Side-chain choices in a minibinder against a cupin protein

The surface covered by the binder consisted mostly of beta strands, with nonpolar side chains lying among charged residues and adjoining loops. It belonged to a quercetin dioxygenase-like cupin family protein, and the binder was a largely helical miniprotein of 65 residues. All structures and binding outcomes here were computed, and none was measured.

Target sequence: MPVHSFDALERSEKMPGYLGAFLHGENMTVTSWEVEAGASFPEHSHPHEQISVVVEGEFELTIDGTTEPLTPGRVAVIPPDTPHSGRAVTECEILDVFSPVREDYQ

Starting binder: GEEEESEEERYRRQRNRLIYLRILYMDLRAKNPKAPSISELAGDFFIDQDDFIKILEKAIKKLEH

A model of the two together, with the target as the first chain:
Amino acid sequence: MPVHSFDALERSEKMPGYLGAFLHGENMTVTSWEVEAGASFPEHSHPHEQISVVVEGEFELTIDGTTEPLTPGRVAVIPPDTPHSGRAVTECEILDVFSPVREDYQ
Amino acid sequence: GEEEESEEERYRRQRNRLIYLRILYMDLRAKNPKAPSISELAGDFFIDQDDFIKILEKAIKKLEH
């Protein structure tokens, strides 16, 4: 999935400081987030299995009570229905991949 | 040249590779319901990108053969 595909897409603010762009395939959703430094999202879960990669910046991610910094070269893997929350330590660009498609982002 | 890939280009290439392999594995797993999930293959909530690529490549080869 080329990151350039997101440049042409209109971004939506889904939470304060989280601007997302979405590409939906047949069996997955890829989301590009631009995240303001200090922005956070509250703990939530969803049935979609997720991976998250940081393109740029440092994002602190908590998965089922385990907290680690996420930076380029590290991958977060979030199983279905697993509680997770996060906070941007710096301004970040983040890619999420969900399987199956996240219809709620459509 | 080919030998002068920037660090940024390498990161992008590796990220694209990971995403591709993840999608491919999901398609194969749909046909092989006893195969482990992405989460089971990773074994942790946090994993090195290069390690995860290798794990996915191995798992895909197993399901294709």

The binder's first helix lay across target Ile51, Val53 and Val97, its second helix met target Glu49 and Val77, and a loop and short strand paired with the target's backbone. Each round altered the parent sequence, meaning the best design up to that point.

Round 1 made p.Phe52Leu in the third helix, where phenylalanine had rested against target Val75 and Val77. Predicted binding stayed about where it was, and the parent sequence was kept. Leucine only grazed those valines and target Ile51, suggesting that the ring's packing contributed little.

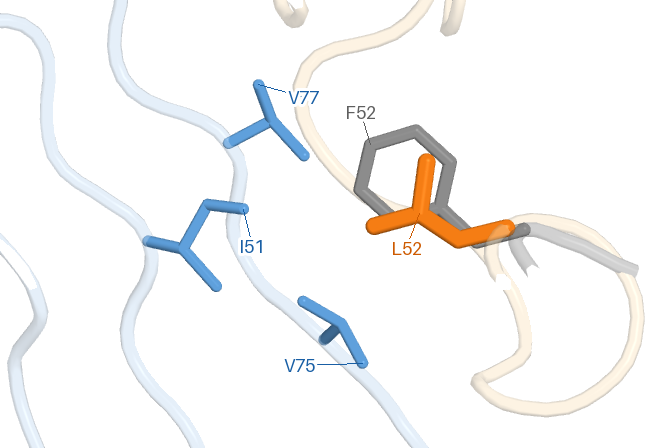
The p.Phe52Leu change, with the old side chain gray, the new one orange, and target Ile51, Val75 and Val77 blue. Each close-up shows one of several predicted models, with close polar atoms joined by dashes; the description keeps to bonds found in a majority of the models.

Round 2 tried p.Ile47Val + p.Asp48Glu in the strand. Isoleucine had shared a backbone hydrogen bond with target Val75, while aspartate brushed target Gly73 and Arg74. Computationally, the variant bound comparably to the parent sequence and was set aside. Valine preserved the backbone bond, and glutamate formed a salt bridge to target Arg74 without evident benefit.

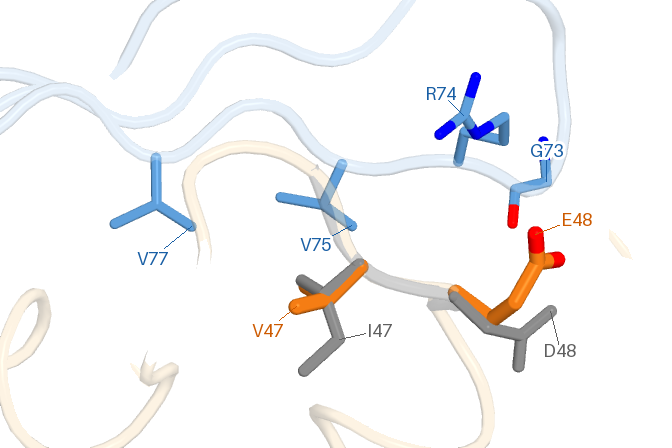
The p.Ile47Val + p.Asp48Glu changes beside target Gly73, Arg74, Val75 and Val77.

Round 3 combined p.Ser39Lys + p.Ile47Val. The second-helix serine had hydrogen-bonded to target Glu49 and touched target Pro79, and isoleucine had paired with target Val75. The changes seemed to help predicted binding, and both entered the parent sequence. Lysine lay against target Val77 and Pro79, valine kept the pairing, and binder Arg22 gained a salt bridge to target Glu49. Lysine's long hydrocarbon stem may have suited that nonpolar patch, although neither change was tested alone.

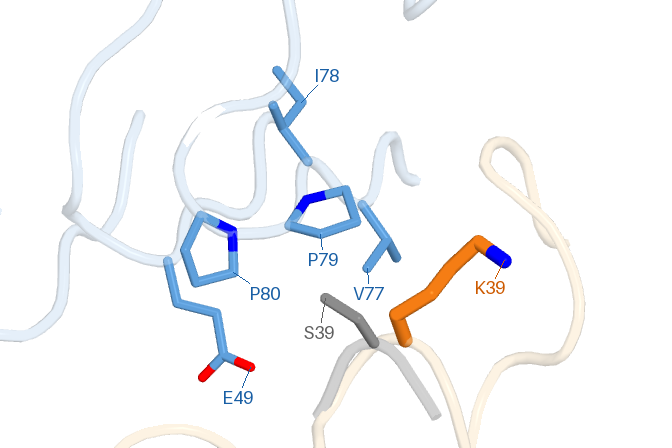
The p.Ser39Lys change near target Glu49, Val77 and Pro79.

Round 4 made p.Val47Tyr, replacing the valine paired with target Val75. Modelled binding remained much the same, so valine stayed. Tyrosine retained the backbone bond and also reached target Val77. Since isoleucine, valine and tyrosine all made that bond, the position probably worked mainly through its backbone.

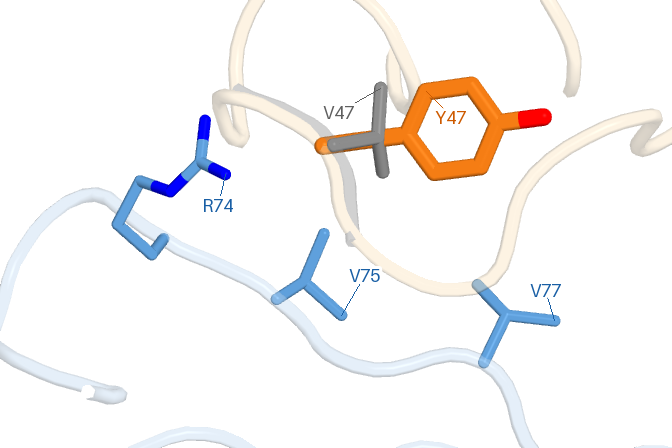
The p.Val47Tyr change beside target Arg74, Val75 and Val77.

Round 5 tested p.Phe45Tyr in the loop. Phenylalanine had nestled against target Ile63, Asp64, Pro79 and Thr82, with its backbone bonded to target Val77. The variant was computed to bind comparably to the parent sequence and was not adopted. Tyrosine kept most of the packing and added a hydrogen bond to target Asp64, which perhaps only replaced bonds to water.

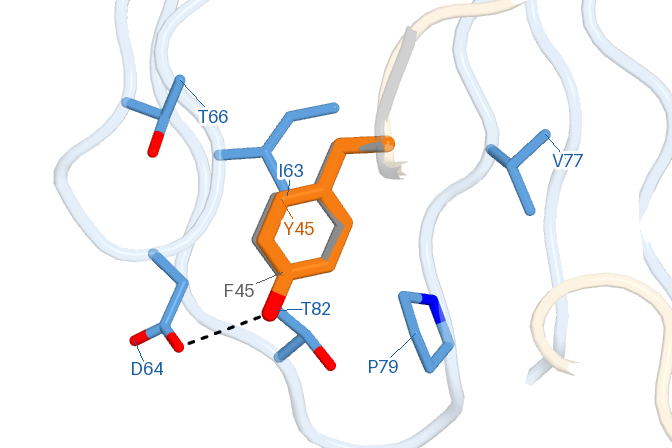
The p.Phe45Tyr change among target Ile63, Asp64, Pro79 and Thr82.

Round 6 introduced p.Phe46Tyr + p.Asp48Pro into the strand. Phenylalanine had contacted target Leu61, Ile63, Thr66, Glu68 and Ala76, whereas aspartate skimmed target Gly73 and Arg74. The pair seemed to hurt predicted binding badly and was dropped. No reliable bound structure emerged. The hydroxyl may have been costly to bury, or proline may have distorted the strand.

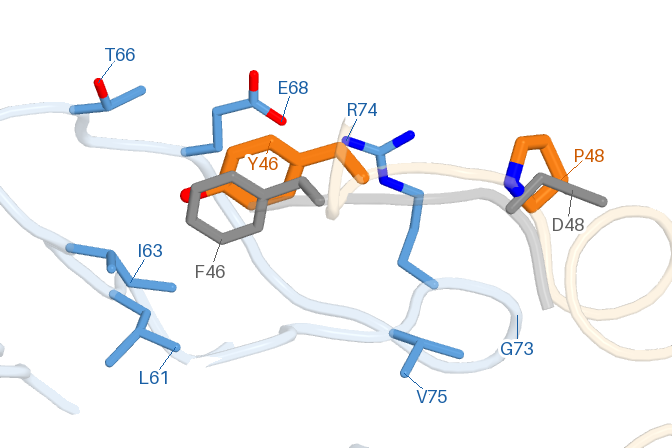
The p.Phe46Tyr + p.Asp48Pro changes laid onto the parent pose, near target Leu61, Ile63, Glu68 and Arg74.

Round 7 made p.Arg29Val + p.Asp44Glu. The first-helix arginine had formed a salt bridge with target Glu49, and the loop aspartate had scarcely reached target Val77. Predicted binding became far worse, and neither change was kept. The complex could not be modelled with confidence. Removing the charge partner of target Glu49 was a plausible cause, though the loop change could have contributed.

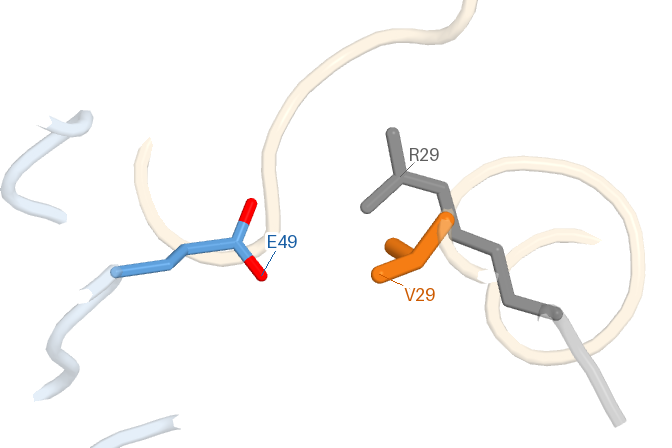
The p.Arg29Val change laid onto the parent pose, near target Glu49.

Round 8 tried p.Phe45Ala, replacing the ring that lay against target Ile63, Asp64, Pro79 and Thr82. Computationally, this binder bound far less favorably than the parent sequence and was discarded. Its placement was uncertain, but the contrast with tyrosine suggested that this patch needed a broad side chain, for which a methyl group was no substitute.

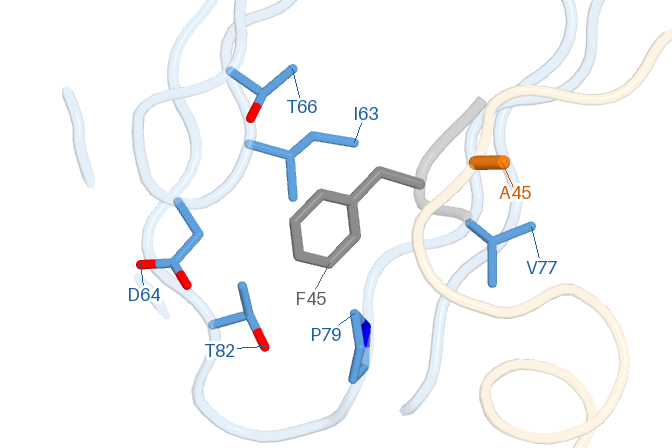
The p.Phe45Ala change laid onto the parent pose, among target Ile63, Asp64, Pro79 and Thr82.

Round 9 combined p.Ile38Trp + p.Asp48Leu. The second-helix isoleucine had touched target Glu49 and Val77, bonding to the glutamate through its backbone, and aspartate had grazed target Gly73 and Arg74. The changes appeared to harm modelled binding greatly and were rejected. Tryptophan hydrogen-bonded to target Glu49 and met target Ile51, while leucine remained peripheral. Binder Arg22 lost its salt bridge and binder Arg15 left target Val53, so the bulky ring may have shifted the first helix.

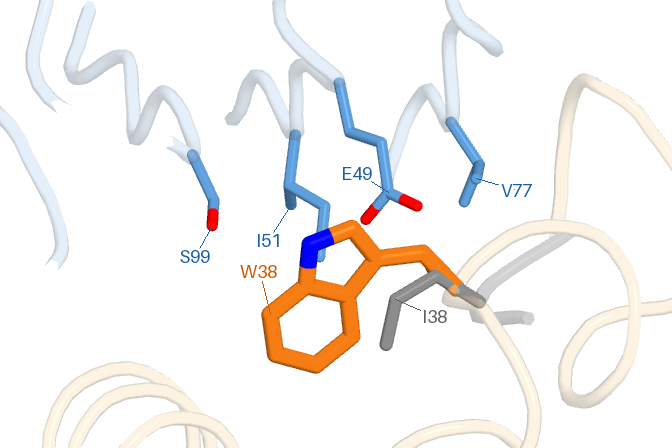
The p.Ile38Trp change beside target Glu49, Ile51, Val77 and Ser99.

Round 10 tested p.Leu18Ile + p.Gln49Glu. The first-helix leucine had contacted target Ile51 and Val75, and the third-helix glutamine had lain against target Gly73 and Val75, pairing with the glycine's backbone. Predicted binding fell sharply, and the parent sequence stood. No dependable pose was available to explain why, but either isoleucine's branching near the backbone or the added negative charge might have disturbed the fit.

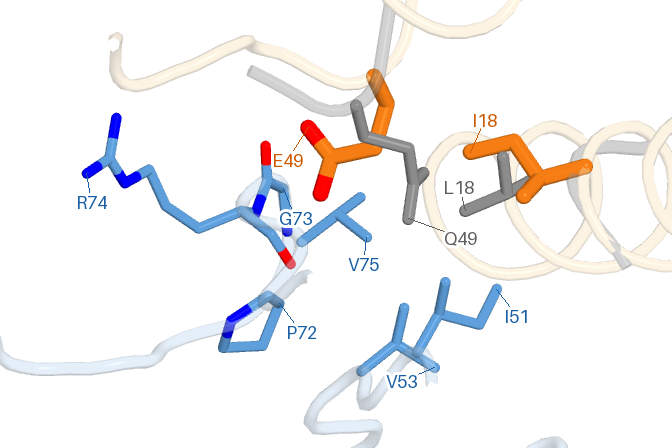
The p.Leu18Ile + p.Gln49Glu changes laid onto the parent pose, near target Ile51, Gly73 and Val75.

Round 11 made p.Arg15Tyr + p.Asp44Phe. The first-helix arginine had stretched over target Val53 and Val55, while aspartate brushed target Val77. The variant was computed to bind much less favorably than the parent sequence and was set aside. Its bound arrangement was unresolved. A rigid ring may have fitted poorly at either position.

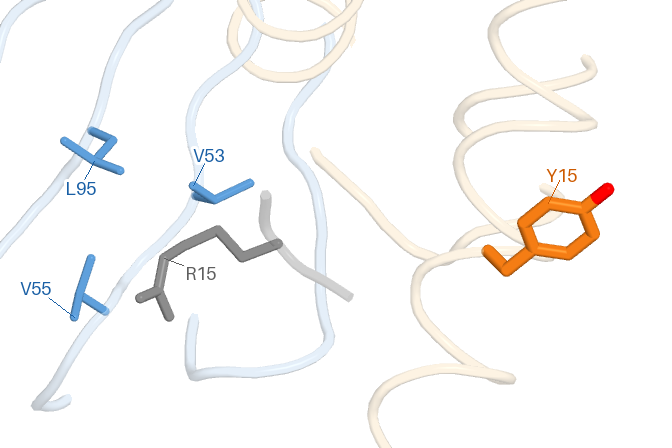
The p.Arg15Tyr change laid onto the parent pose, near target Val53, Val55 and Leu95.

Round 12 introduced p.Tyr11Lys + p.His65Gln. The first-helix tyrosine had leaned on target Pro72 and Gly73, and the terminal histidine had no lasting target contact. The pair seemed to help predicted binding, and both joined the parent sequence. Neither new residue steadily touched the target, although binder Asp27 gained a hydrogen bond to target Asn27 and binder Val47 settled against target Val75. The contacts did not clearly explain the gain.

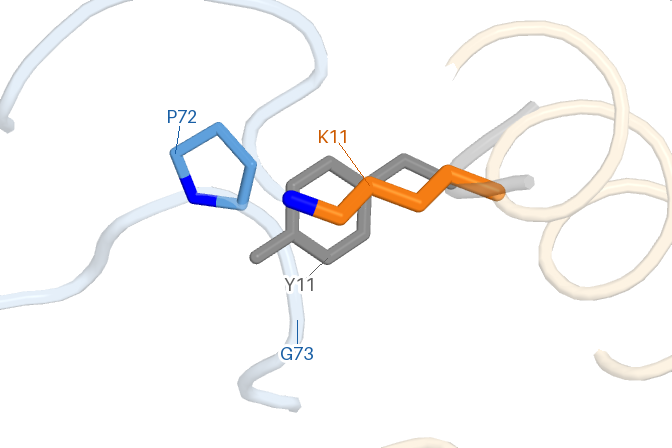
The p.Tyr11Lys change near target Pro72 and Gly73.

Round 13 tried p.Ile23Phe in the first helix, where isoleucine had met target Met28. Modelled binding became far worse, so isoleucine stayed. No trustworthy pose was obtained, but the ring was probably too large or too flat for the space beside that methionine.

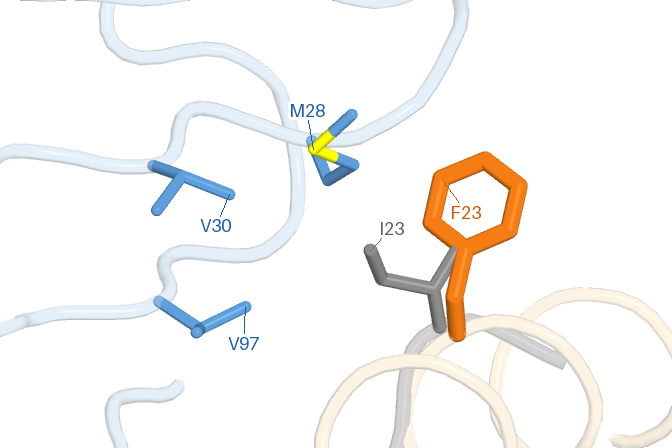
The p.Ile23Phe change laid onto the parent pose, near target Met28, Val30 and Val97.

Round 14 combined p.Asp44Ile + p.Phe46Tyr. Aspartate had skimmed target Val77, and phenylalanine had sat among target Leu61, Ile63, Glu68 and Ala76. Computationally, the variant bound far less favorably than the parent sequence and was dropped. It could not be placed reliably. As in round 6, the hydroxyl was a likely culprit, but every variant altering binder Asp44 had also fared badly, and neither change was isolated.

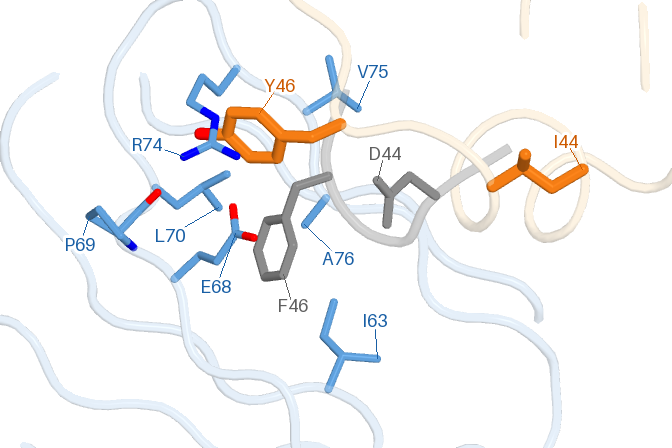
The p.Asp44Ile + p.Phe46Tyr changes laid onto the parent pose, near target Ile63, Glu68, Leu70 and Ala76.

Round 15 tested p.Asn16Gln + p.Phe46His. The first-helix asparagine had lightly touched target Met1, Pro2 and Val3, while phenylalanine occupied the patch around target Leu61 and Ile63. The changes seemed to hurt predicted binding severely and were not kept. The pose was again uncertain. Together with the tyrosine variants, this suggested that the patch disfavored polar rings, although glutamine's part remained unknown.

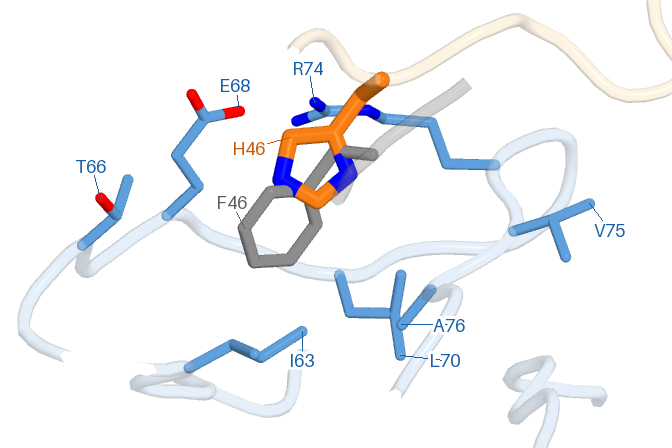
The p.Phe46His change laid onto the parent pose, near target Ile63, Glu68, Leu70 and Ala76.

Round 16 made p.Arg22Ile in the first helix. Arginine had covered target Ile51 and Val97 and hydrogen-bonded to target Ser99 and the backbone of target Glu49. Predicted binding improved, and the change entered the parent sequence. Isoleucine kept the nonpolar contacts without those bonds, and binder Met26 gained contact with target Glu49 and Val97. A compact hydrophobic residue probably suited this spot because arginine's bonds had not repaid the cost of partly removing its charge from water.

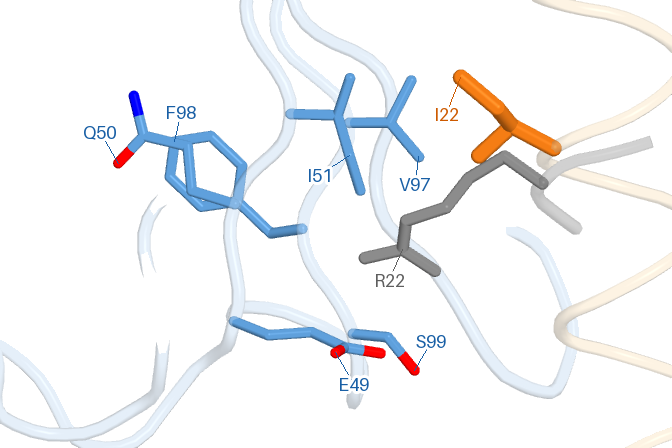
The p.Arg22Ile change among target Glu49, Ile51, Val97 and Ser99.

Round 17 introduced p.Ile23Leu + p.Arg29Pro. Isoleucine had by then touched target Met1, Met28 and Val30, and arginine had its salt bridge to target Glu49. The variant was computed to bind less favorably than the parent sequence and was rejected. Leucine kept the methionines but missed target Val30, and proline made no steady contact. The lost salt bridge, looser packing or proline's disruption of the helix could each have been responsible.

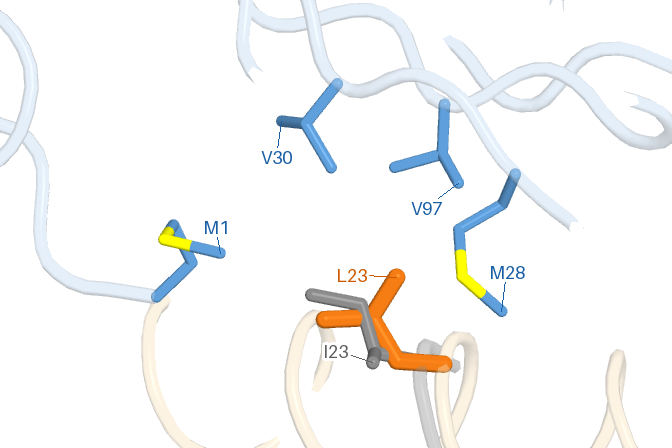
The p.Ile23Leu change near target Met1, Met28, Val30 and Val97.

Round 18 tried p.Tyr20Phe + p.Phe52Trp. The first-helix tyrosine had no persistent target contact, and phenylalanine now only grazed target Val75. The pair seemed to hurt predicted binding and was dropped. The new phenylalanine brushed target Met1 and tryptophan pressed against target Val75, while binder Val47 lost its packing there. The larger ring may have displaced a neighbor, though contacts elsewhere were both gained and lost.

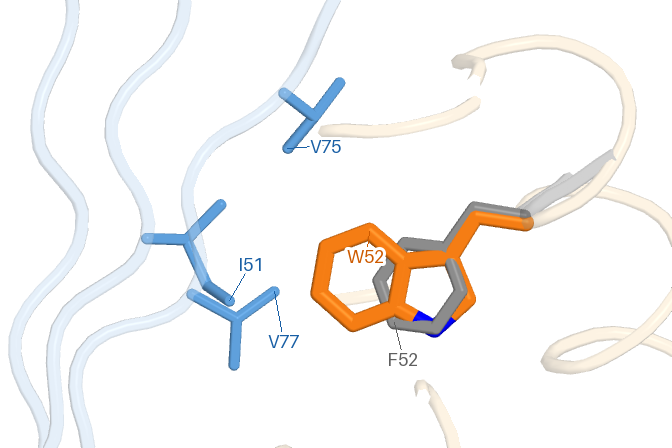
The p.Phe52Trp change beside target Ile51, Val75 and Val77.

Round 19 made p.Ile38Arg, where isoleucine had rested on target Glu49, Ile51 and Val77. Modelled binding became far worse, and isoleucine was retained. Arginine formed a salt bridge with target Glu49 and still touched target Ile51, but both this position and binder Ala42 lost contact with target Val77. Tryptophan had also missed that valine, suggesting that a snug fit mattered more here than an added polar bond.

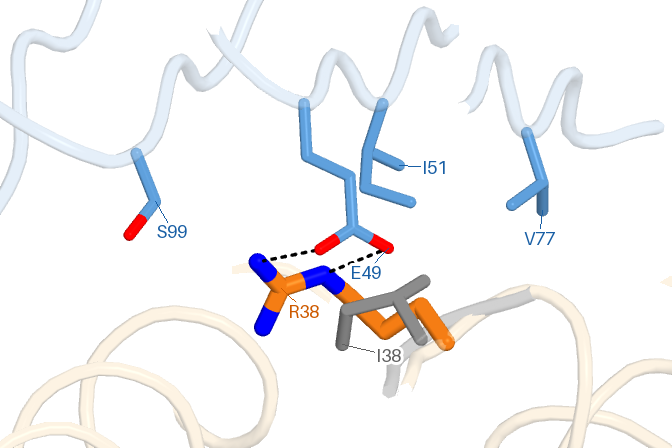
The p.Ile38Arg change beside target Glu49, Ile51, Val77 and Ser99.

The best design overall came from round 16. It carried p.Tyr11Lys + p.Arg22Ile + p.Ser39Lys + p.Ile47Val + p.His65Gln and was predicted to bind far better than the starting binder, with a confidently modelled interface.

Best binder: GEEEESEEERKRRQRNRLIYLIILYMDLRAKNPKAPSIKELAGDFFVDQDDFIKILEKAIKKLEQ

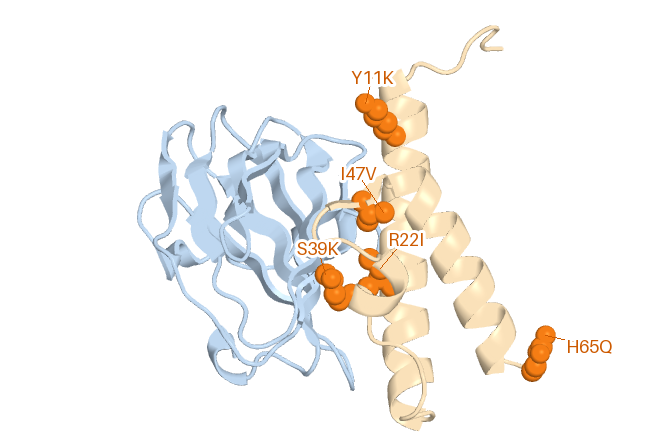
The whole final complex, with the target pale blue, the binder pale orange, and side chains that differ from the start as orange spheres.

The predictions favored closely fitting nonpolar side chains over the target's strands: binder Ile22 on target Ile51 and Val97, binder Ile23 beside target Met28, and binder Ile38 reaching target Val77. Near target Ile63, they favored an aromatic ring at binder position 45 and, judging from paired changes, phenylalanine at 46. Backbone bonds from binder positions 45, 47 and 49 held target Val77, Val75 and Gly73, with position 47 accepting varied side chains. Less directly, the results supported keeping binder Arg15, Leu18 and Lys39 against nonpolar surface and binder Arg29 opposite target Glu49.

The predictions disfavored alanine at binder position 45, phenylalanine at 23 and arginine at 38, and probably also tryptophan at 38, polar rings at 46, and proline within the first helix or the strand. Extra hydrogen bonds and salt bridges brought no dependable predicted gain, so on this surface the preference was for preserving hydrophobic fit and backbone pairing first.